Biochemist: The target is an AraC family transcriptional regulator from Cytophagales, possibly a single domain of it. Where does our nanobody sit?

Structural biologist: On a patch of helices and adjoining loops. The structures and outcomes we discuss all come from calculation, not experiment.

Biochemist: Here is the target: MQSAPKNQPTRLYERYRQLIKAHLTDLVKGDAETMLDIEDFADQLCVHPTHLTNTVKAVTGTSACGVFQLEIGHVAKKLLTDRTRTVQEVAMQLDFEPSQFTKWFKRIYGITPKAFRQGQILKS

And the starting nanobody: EVQLVESGGGVVQPGGSLRLSCVASRISFEFYLLAWYRQTPGNQRDWLATIESDDEKFYADSVKGRFTVSRDNAKNTVYLQMNSLRPEDTALYYCRDVFNDYWGQGTLVTVSS

Predicted structure:
Amino acid sequence: MQSAPKNQPTRLYERYRQLIKAHLTDLVKGDAETMLDIEDFADQLCVHPTHLTNTVKAVTGTSACGVFQLEIGHVAKKLLTDRTRTVQEVAMQLDFEPSQFTKWFKRIYGITPKAFRQGQILKS
Amino acid sequence: EVQLVESGGGVVQPGGSLRLSCVASRISFEFYLLAWYRQTPGNQRDWLATIESDDEKFYADSVKGRFTVSRDNAKNTVYLQMNSLRPEDTALYYCRDVFNDYWGQGTLVTVSS
């Protein structure tokens, strides 16, 4: 199979995103218990972690960890709209210690998970 | 390298409006968070608003309803529209690329009668 050099970084990035989404789906379903890290994704993609990191930064302008955190954030926001789960249950479903989940969510979005949930209630 | 340049600050009377701009050179807008902060002397920077690449927006309670964040991807620019300005909005305003932890130099907003 002949390589397409100018499209290879985009293909690696797209595969990375697909693996992230598949992993987060498994985590939400309970089919996975532990949040993967960048080395785990690099291993699944059969590339060195440095190559993955450099490729994602070149394609997106955002670190590989940043892309992963953004996807976790999207899943976290969706789970937080489900009133049948506590904030603590959402955190643990995503393999966070609850206080660390709150700090992380606030660092990314500026508001706490509780405030986000309350804002969603008022909008509906 | 990534650079963020804020502009649009100035002096305005209470009740007035300003639009701040943050121009992000050499940044792709596909997958990043940009946020606005402000700082008064002797205090930590206060978060004001965040805009995500999918155009989702978040606001601090202190500015909700008065400030609006928006983006123009063709110009690599994020805006902070500030309405109904109050003297307590006087501060140095910064934009931040959250995931790369870059800050602009800041633009000064003074609200005084």

Numbering runs sequentially along each chain, not by an antibody scheme. Mutated residues are the binder's, and the partners they touch are the target's.

The first candidate changes Phe31 to Asn and Thr50 to Phe. Phe31, in CDR1, packs against Tyr13, Arg17, Thr60 and Leu70, while Thr50, in CDR2, grazes Ile108 and Tyr109. Would this disrupt binding?

Structural biologist: Yes, predicted binding weakens, so the start remains the current lead. Asn31 hydrogen-bonds to Tyr13 but leaves Arg17 and Leu70. Phe50 meets Tyr109, which the binder's Phe58 loses. Reduced nonpolar packing or crowding could be responsible.

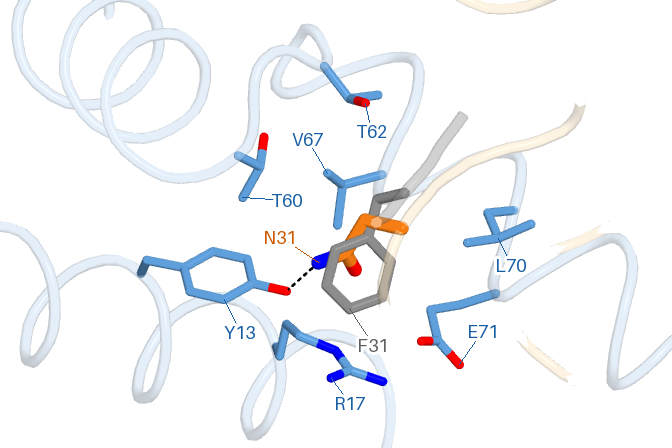
Phe31 to Asn near target Tyr13, Thr60 and Leu70, with the old side chain gray, the new one orange and target residues blue. The close-ups each come from a single predicted structure, whose polar contacts are dashed; some don't hold up in repeat predictions, and the text doesn't count them.

Biochemist: Next come Phe31 to Ile and Phe58 to Tyr. Phe58, in CDR2, lies against Tyr109, Ile111 and Phe116. Is this variant worse than the current lead?

Structural biologist: No, it is predicted to be better and becomes the lead. Ile31 packs against Tyr13, Thr60, Val67 and Leu70, and its backbone bonds to Thr62. Tyr58 keeps the ring contacts and hydrogen-bonds to Lys77, although the binder's Glu56 loses its salt bridge there. Both preserve nonpolar packing, and either could supply the gain.

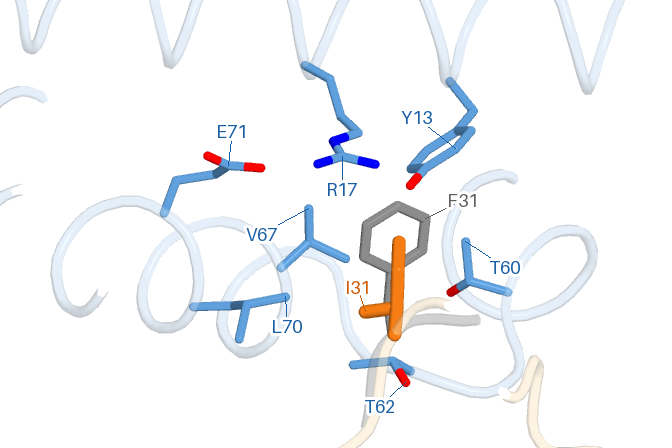
Phe31 to Ile near target Tyr13, Thr60, Val67 and Leu70.

Biochemist: In CDR3, Phe99 contacts Thr62, Gly66, Gln69, Leu70 and Ile108, and Asn100 hydrogen-bonds to Lys57 and the backbone of Gly61 and Ser63. Does Phe99 to Trp with Asn100 to Ile make a better binder?

Structural biologist: No, a far poorer one in the prediction. Trp99 loses Thr62, and Ile100 merely rests against that residue. Isoleucine's side chain cannot form hydrogen bonds, a likely cost, though tryptophan's bulk may contribute.

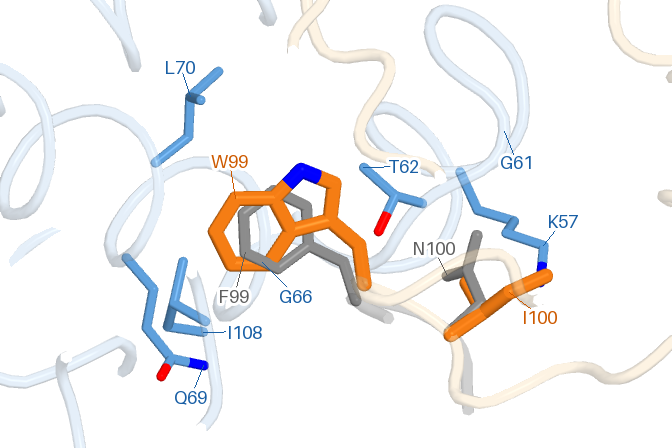
Phe99 to Trp and Asn100 to Ile near target Lys57, Thr62 and Leu70.

Biochemist: In CDR2, Glu52 hydrogen-bonds to His74 and forms a salt bridge with Lys77, while Tyr59 brushes Ile111. What would you expect from Glu52 to Lys with Tyr59 to Arg?

Structural biologist: Probably much weaker binding, with no reliable placement of the nanobody. Lys52 may repel target Lys77, but Arg59 could share the blame.

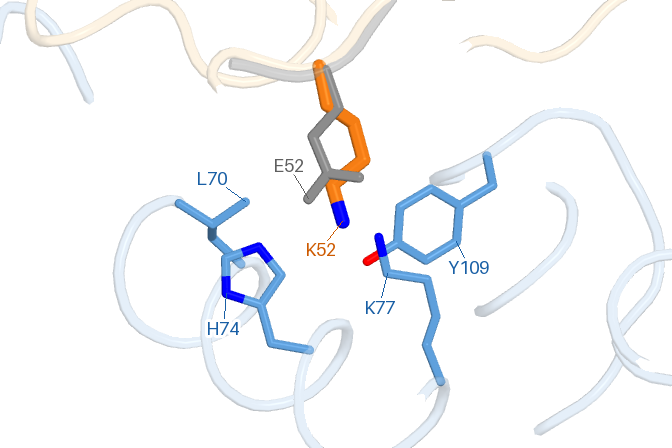
Glu52 to Lys, overlaid on the earlier design's pose, near target His74 and Lys77.

Biochemist: Arg26, in CDR1, only skims Thr60 and Gly61. Tell me whether Arg26 to Tyr affects binding.

Structural biologist: It doesn't appear to in the model, and the lead stays. Tyr26 skims the same residues, so this position seems too peripheral to matter much.

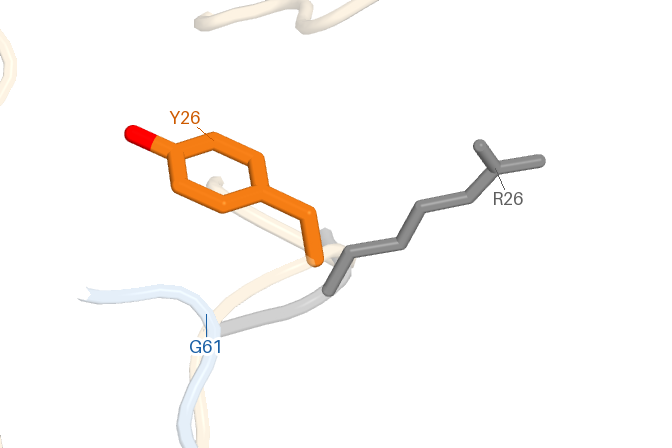
Arg26 to Tyr near target Gly61.

Biochemist: Leu33, in CDR1, sits against Ile108 and Tyr109. Is Leu33 to Phe neutral when combined with Glu52 to Ile, at the Lys77 salt bridge?

Structural biologist: No, it is predicted to be very detrimental. Phe33 additionally reaches Leu70, and Ile52 swaps its polar bonds for contact with Tyr109. The binder's Ser28 loses Thr60, and its Ile31 loses the Thr62 bond, suggesting that added bulk displaces CDR1.

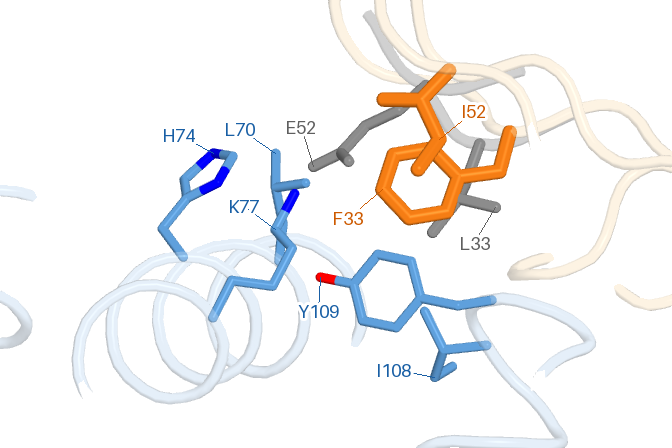
Leu33 to Phe and Glu52 to Ile near target Lys77, Ile108 and Tyr109.

Biochemist: Would Glu52 to Leu alone disrupt binding, given the glutamate's bonds to His74 and Lys77?

Structural biologist: No, predicted binding looks undisturbed, and the lead keeps Glu52. Leu52 leans on Tyr109 while the binder's Glu56 pairs with Lys77, which may compensate. The salt bridge from position 52 therefore seems dispensable.

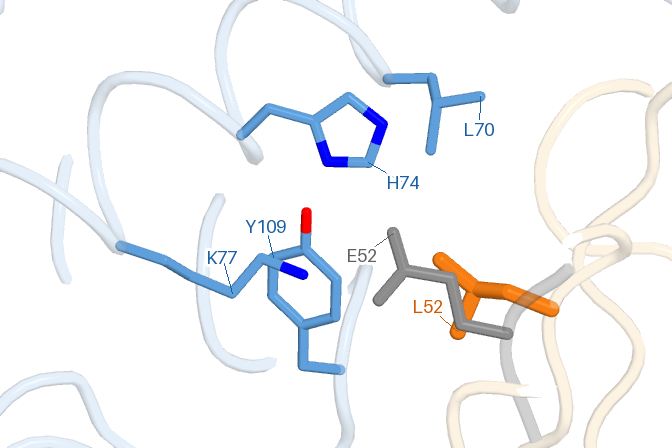
Glu52 to Leu near target His74, Lys77 and Tyr109.

Biochemist: Leu33 packs against Ile108 and Tyr109, which Thr50 just touches. Is Leu33 to Trp with Thr50 to Ala worse than the current lead?

Structural biologist: Yes, far worse by prediction, and no convincing complex emerges. Tryptophan may be too large here, though the alanine's effect cannot be separated.

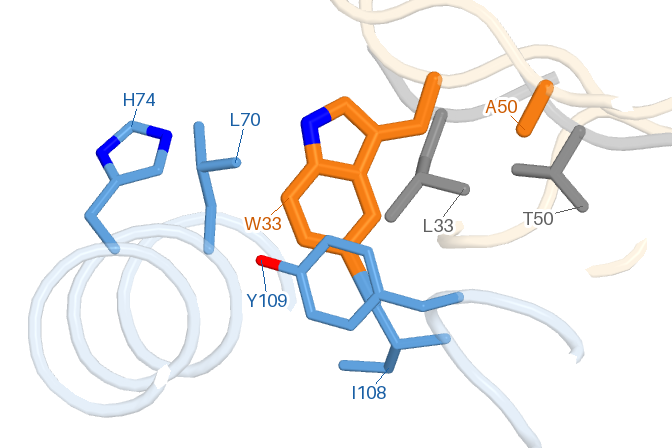
Leu33 to Trp and Thr50 to Ala near target Ile108 and Tyr109.

Biochemist: Ser53, in CDR2, has no lasting contact, and Tyr58 bonds to Lys77 besides packing its ring. Does Ser53 to Gln with Tyr58 to Phe give a better binder?

Structural biologist: No, the model gives a poorer one. Gln53 hardly reaches Leu70, and Phe58 keeps the packing but loses the hydrogen bond. That fits a useful hydroxyl at 58 without isolating it.

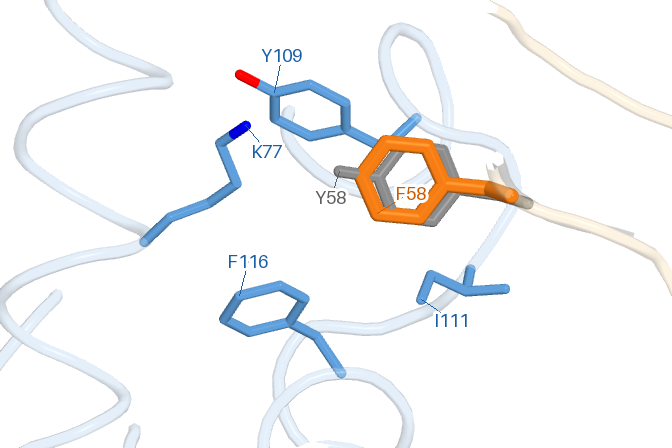
Tyr58 to Phe near target Lys77, Tyr109, Ile111 and Phe116.

Biochemist: Asn100 bonds to Lys57 and the backbone of Gly61 and Ser63. What should Asn100 to Asp do?

Structural biologist: Probably weaken binding. Asp100 forms a salt bridge with Lys57 and bonds to Ser63, but loses Gly61. Asparagine's amide can donate a hydrogen bond to a backbone carbonyl and aspartate cannot, which may outweigh the new charge pair.

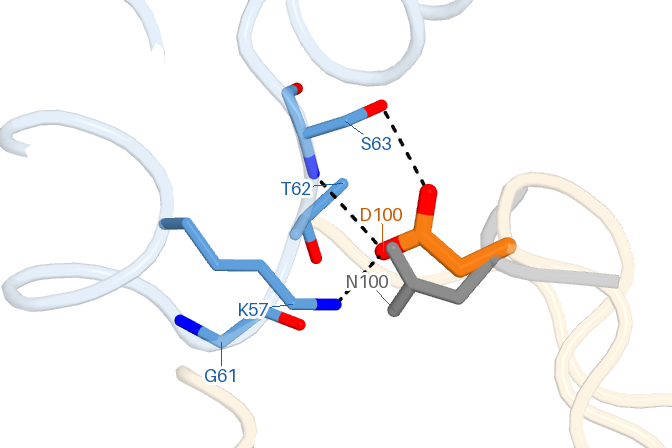
Asn100 to Asp near target Lys57, Gly61 and Ser63.

Biochemist: Ile27, in CDR1, makes no consistent contact. Tell me whether Ile27 to Lys affects binding alongside Asn100 to Trp, at that same hydrogen-bonding position.

Structural biologist: It seems to: predicted binding falls sharply, and the pose becomes uncertain. A large ring probably cannot replace the amide's bonds, and Lys27 might also unsettle CDR1.

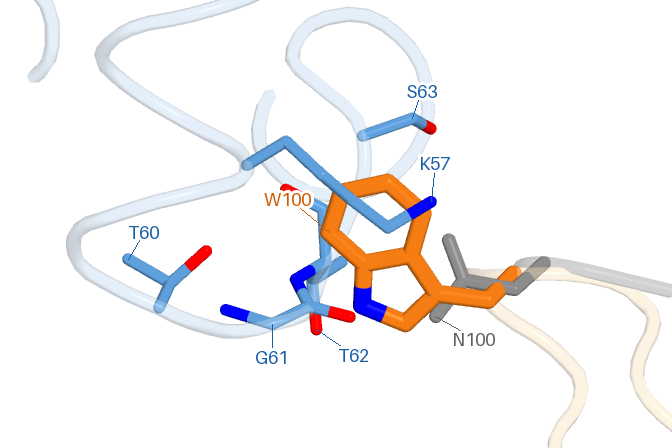
Asn100 to Trp, overlaid on the earlier design's pose, near target Lys57, Gly61 and Ser63.

Biochemist: Leu33 contacts Ile108 and Tyr109, and Tyr102, in CDR3, grazes Lys57. Is Leu33 to Phe with Tyr102 to Trp neutral?

Structural biologist: No, it is computed to be strongly detrimental, with no dependable pose. Suspicion falls again on a ring at 33, though Trp102 is never tested alone.

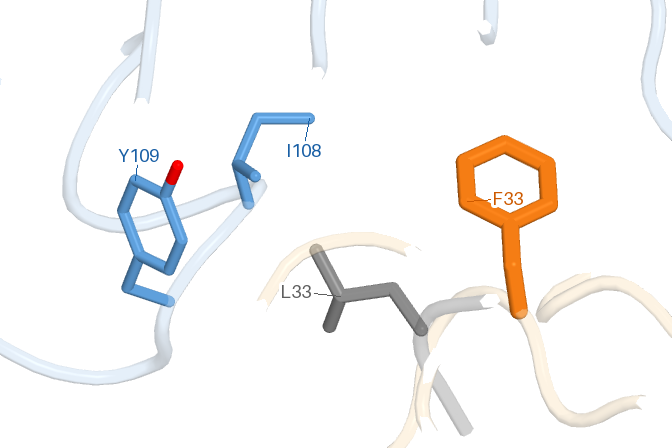
Leu33 to Phe near target Ile108 and Tyr109.

Biochemist: Would Ser53 to Asp disrupt binding, when the serine has no regular partner?

Structural biologist: Yes, modelled binding weakens. Asp53 lies against Leu70, while the binder's Ile31 loses Tyr13 and its Thr62 bond. A charge beside a nonpolar side chain may be costly.

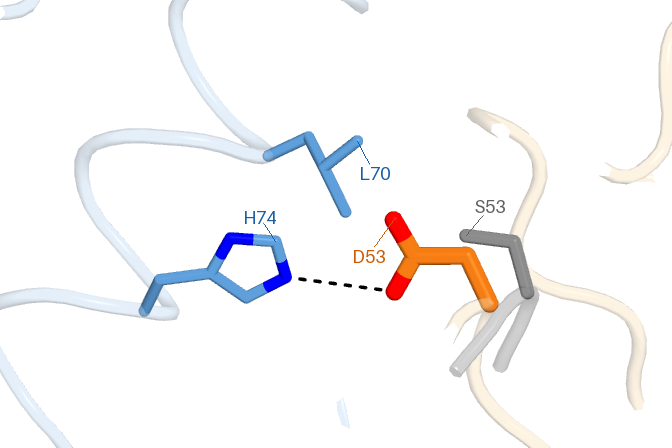
Ser53 to Asp near target Leu70 and His74.

Biochemist: Tyr59 brushes Ile111, and Phe99 spans Thr62, Gly66, Gln69, Leu70 and Ile108. Is Tyr59 to Ile with Phe99 to Leu worse than the current lead?

Structural biologist: No, it is predicted to be better, and both mutations carry forward. Ile59 has no stable contact, Leu99 keeps Thr62, Gly66 and Leu70, and the binder's Thr50 gains a bond to the Tyr109 backbone. Leucine may fit more comfortably, but the contacts don't establish which mutation helps.

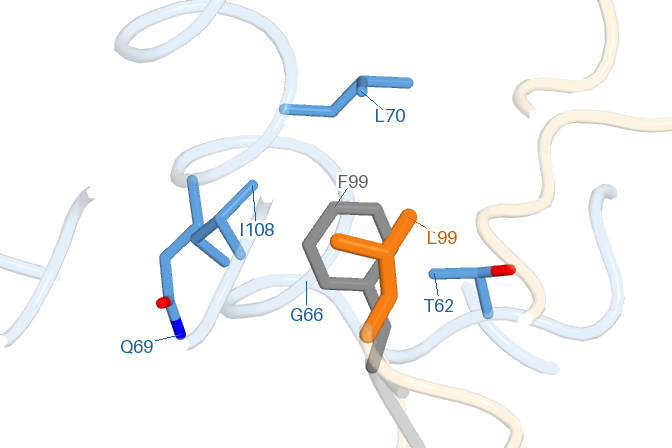
Phe99 to Leu near target Thr62, Gly66 and Leu70.

Biochemist: Does Leu33 to Trp by itself, beside Ile108 and Tyr109, make a better binder?

Structural biologist: No, a far poorer one is predicted, without a trustworthy pose. This isolates the tryptophan and, with the phenylalanine candidates, suggests too little room for a ring.

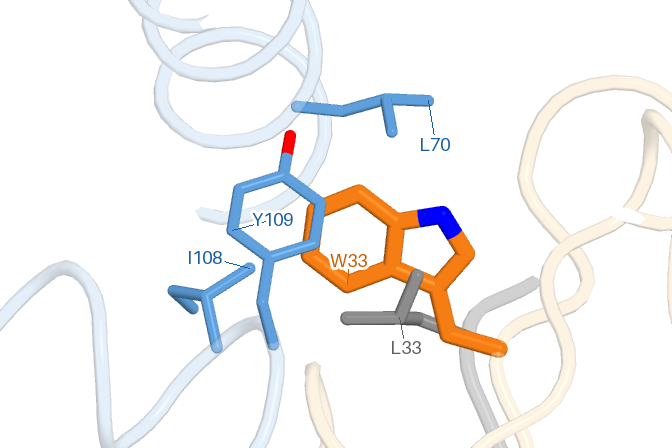
Leu33 to Trp near target Leu70, Ile108 and Tyr109.

Biochemist: Thr50 now packs against Tyr109 and bonds to its backbone, while Asn100 bonds to the backbone of Gly61 and Ser63. What do you expect from Thr50 to Lys with Asn100 to Lys?

Structural biologist: Probably a large loss of binding, and the model finds no clear pose. Both put long, positive side chains where short polar ones fit, and Lys100 may repel target Lys57.

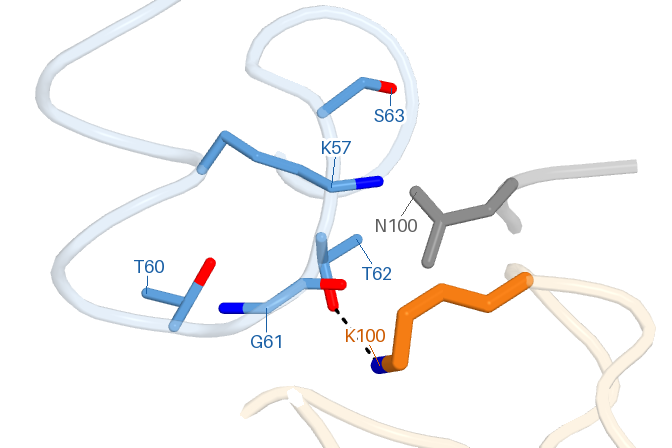
Asn100 to Lys near target Lys57, Gly61 and Ser63.

Biochemist: Asp54, in CDR2, skims His74, and Tyr58 engages Lys77, Tyr109, Ile111 and Phe116. Tell me whether Asp54 to Pro with Tyr58 to Ser affects binding.

Structural biologist: It seems to: predicted binding weakens greatly. Pro54 has no persistent contact, and Ser58 only bonds to the Tyr109 backbone. Losing the ring's packing is the likely cause, though proline could also distort the loop.

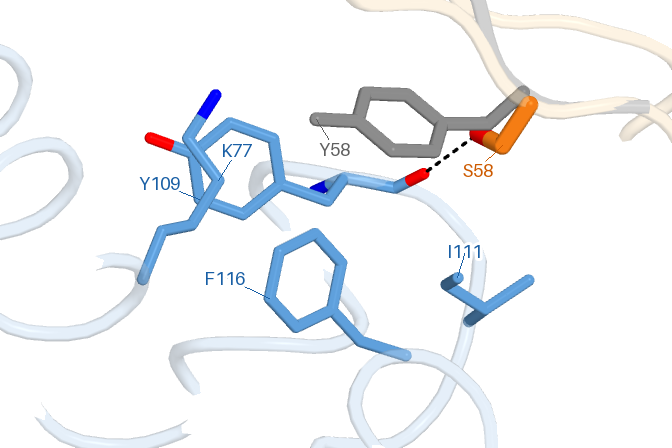
Tyr58 to Ser near target Lys77, Tyr109, Ile111 and Phe116.

Biochemist: Leu99 rests on Thr62, Gly66 and Leu70, next to Asn100 and its backbone bonds. Is Leu99 to Arg with Asn100 to Lys neutral?

Structural biologist: No, the prediction is much worse, and the placement is unresolved. The pair probably sacrifices both nonpolar packing and hydrogen bonds while adding positive charge near target Lys57.

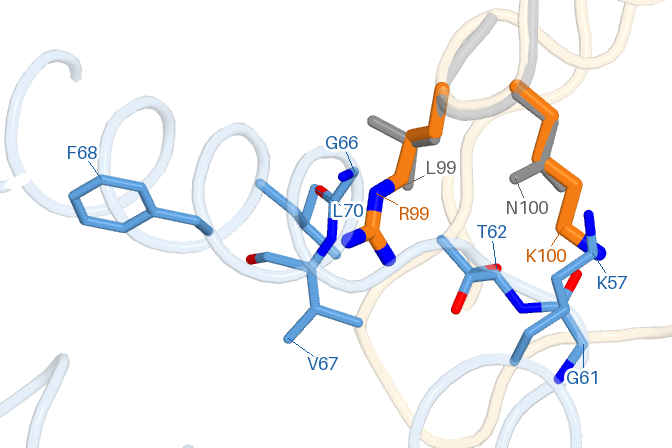
Leu99 to Arg and Asn100 to Lys, overlaid on the earlier design's pose, near target Lys57, Thr62 and Leu70.

Biochemist: Tyr32, in CDR1, has no steady partner. Would Tyr32 to Pro disrupt binding?

Structural biologist: No, it enhances predicted binding and becomes the lead. Pro32 packs against Leu70, although binder residues Ile31, Leu33 and Glu52 lose their contacts with Thr62, Ile108 and His74, respectively. Proline may hold the loop in a favorable shape, but the contacts alone don't explain the gain.

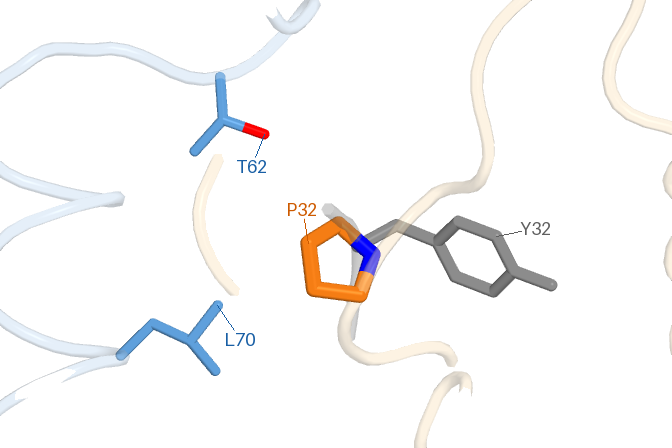
Tyr32 to Pro near target Thr62 and Leu70.

Biochemist: Which design comes out best overall?

Structural biologist: That one, which combines Phe31 to Ile, Tyr32 to Pro, Phe58 to Tyr, Tyr59 to Ile and Phe99 to Leu. It is predicted to bind far better than the start, with a confidently modelled interface.

Its sequence is: EVQLVESGGGVVQPGGSLRLSCVASRISFEIPLLAWYRQTPGNQRDWLATIESDDEKYIADSVKGRFTVSRDNAKNTVYLQMNSLRPEDTALYYCRDVLNDYWGQGTLVTVSS

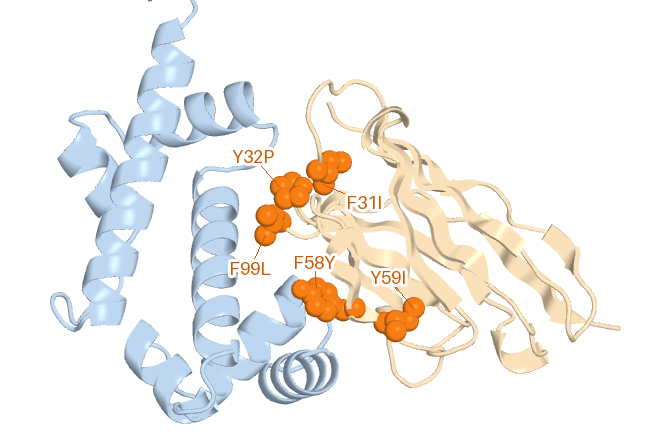
The whole final complex, with the target pale blue, the binder pale orange and side chains that differ from the start as orange spheres.

Biochemist: So what does this target want from a binder?

Structural biologist: The predictions favor compact nonpolar side chains around target Leu70, supplied by the binder's Pro32 and Leu99. The target's stretch from Ile108 to Ile111 is covered by binder Leu33, Trp47, Thr50, Tyr58 and Val98. Position 58 appears to need a ring, preferably tyrosine, whose hydroxyl reaches target Lys77. At 100, the neutral amide of asparagine suits target Lys57 and the neighboring loop backbone, and even aspartate does worse.

Binder position 26 tolerates tyrosine, and 52 accepts either glutamate or leucine. The predictions argue against rings at 33, aspartate at 53 and replacing Asn100. They also disfavor positive charge at 50, 52, 99 and 100, although that evidence comes only from paired mutations.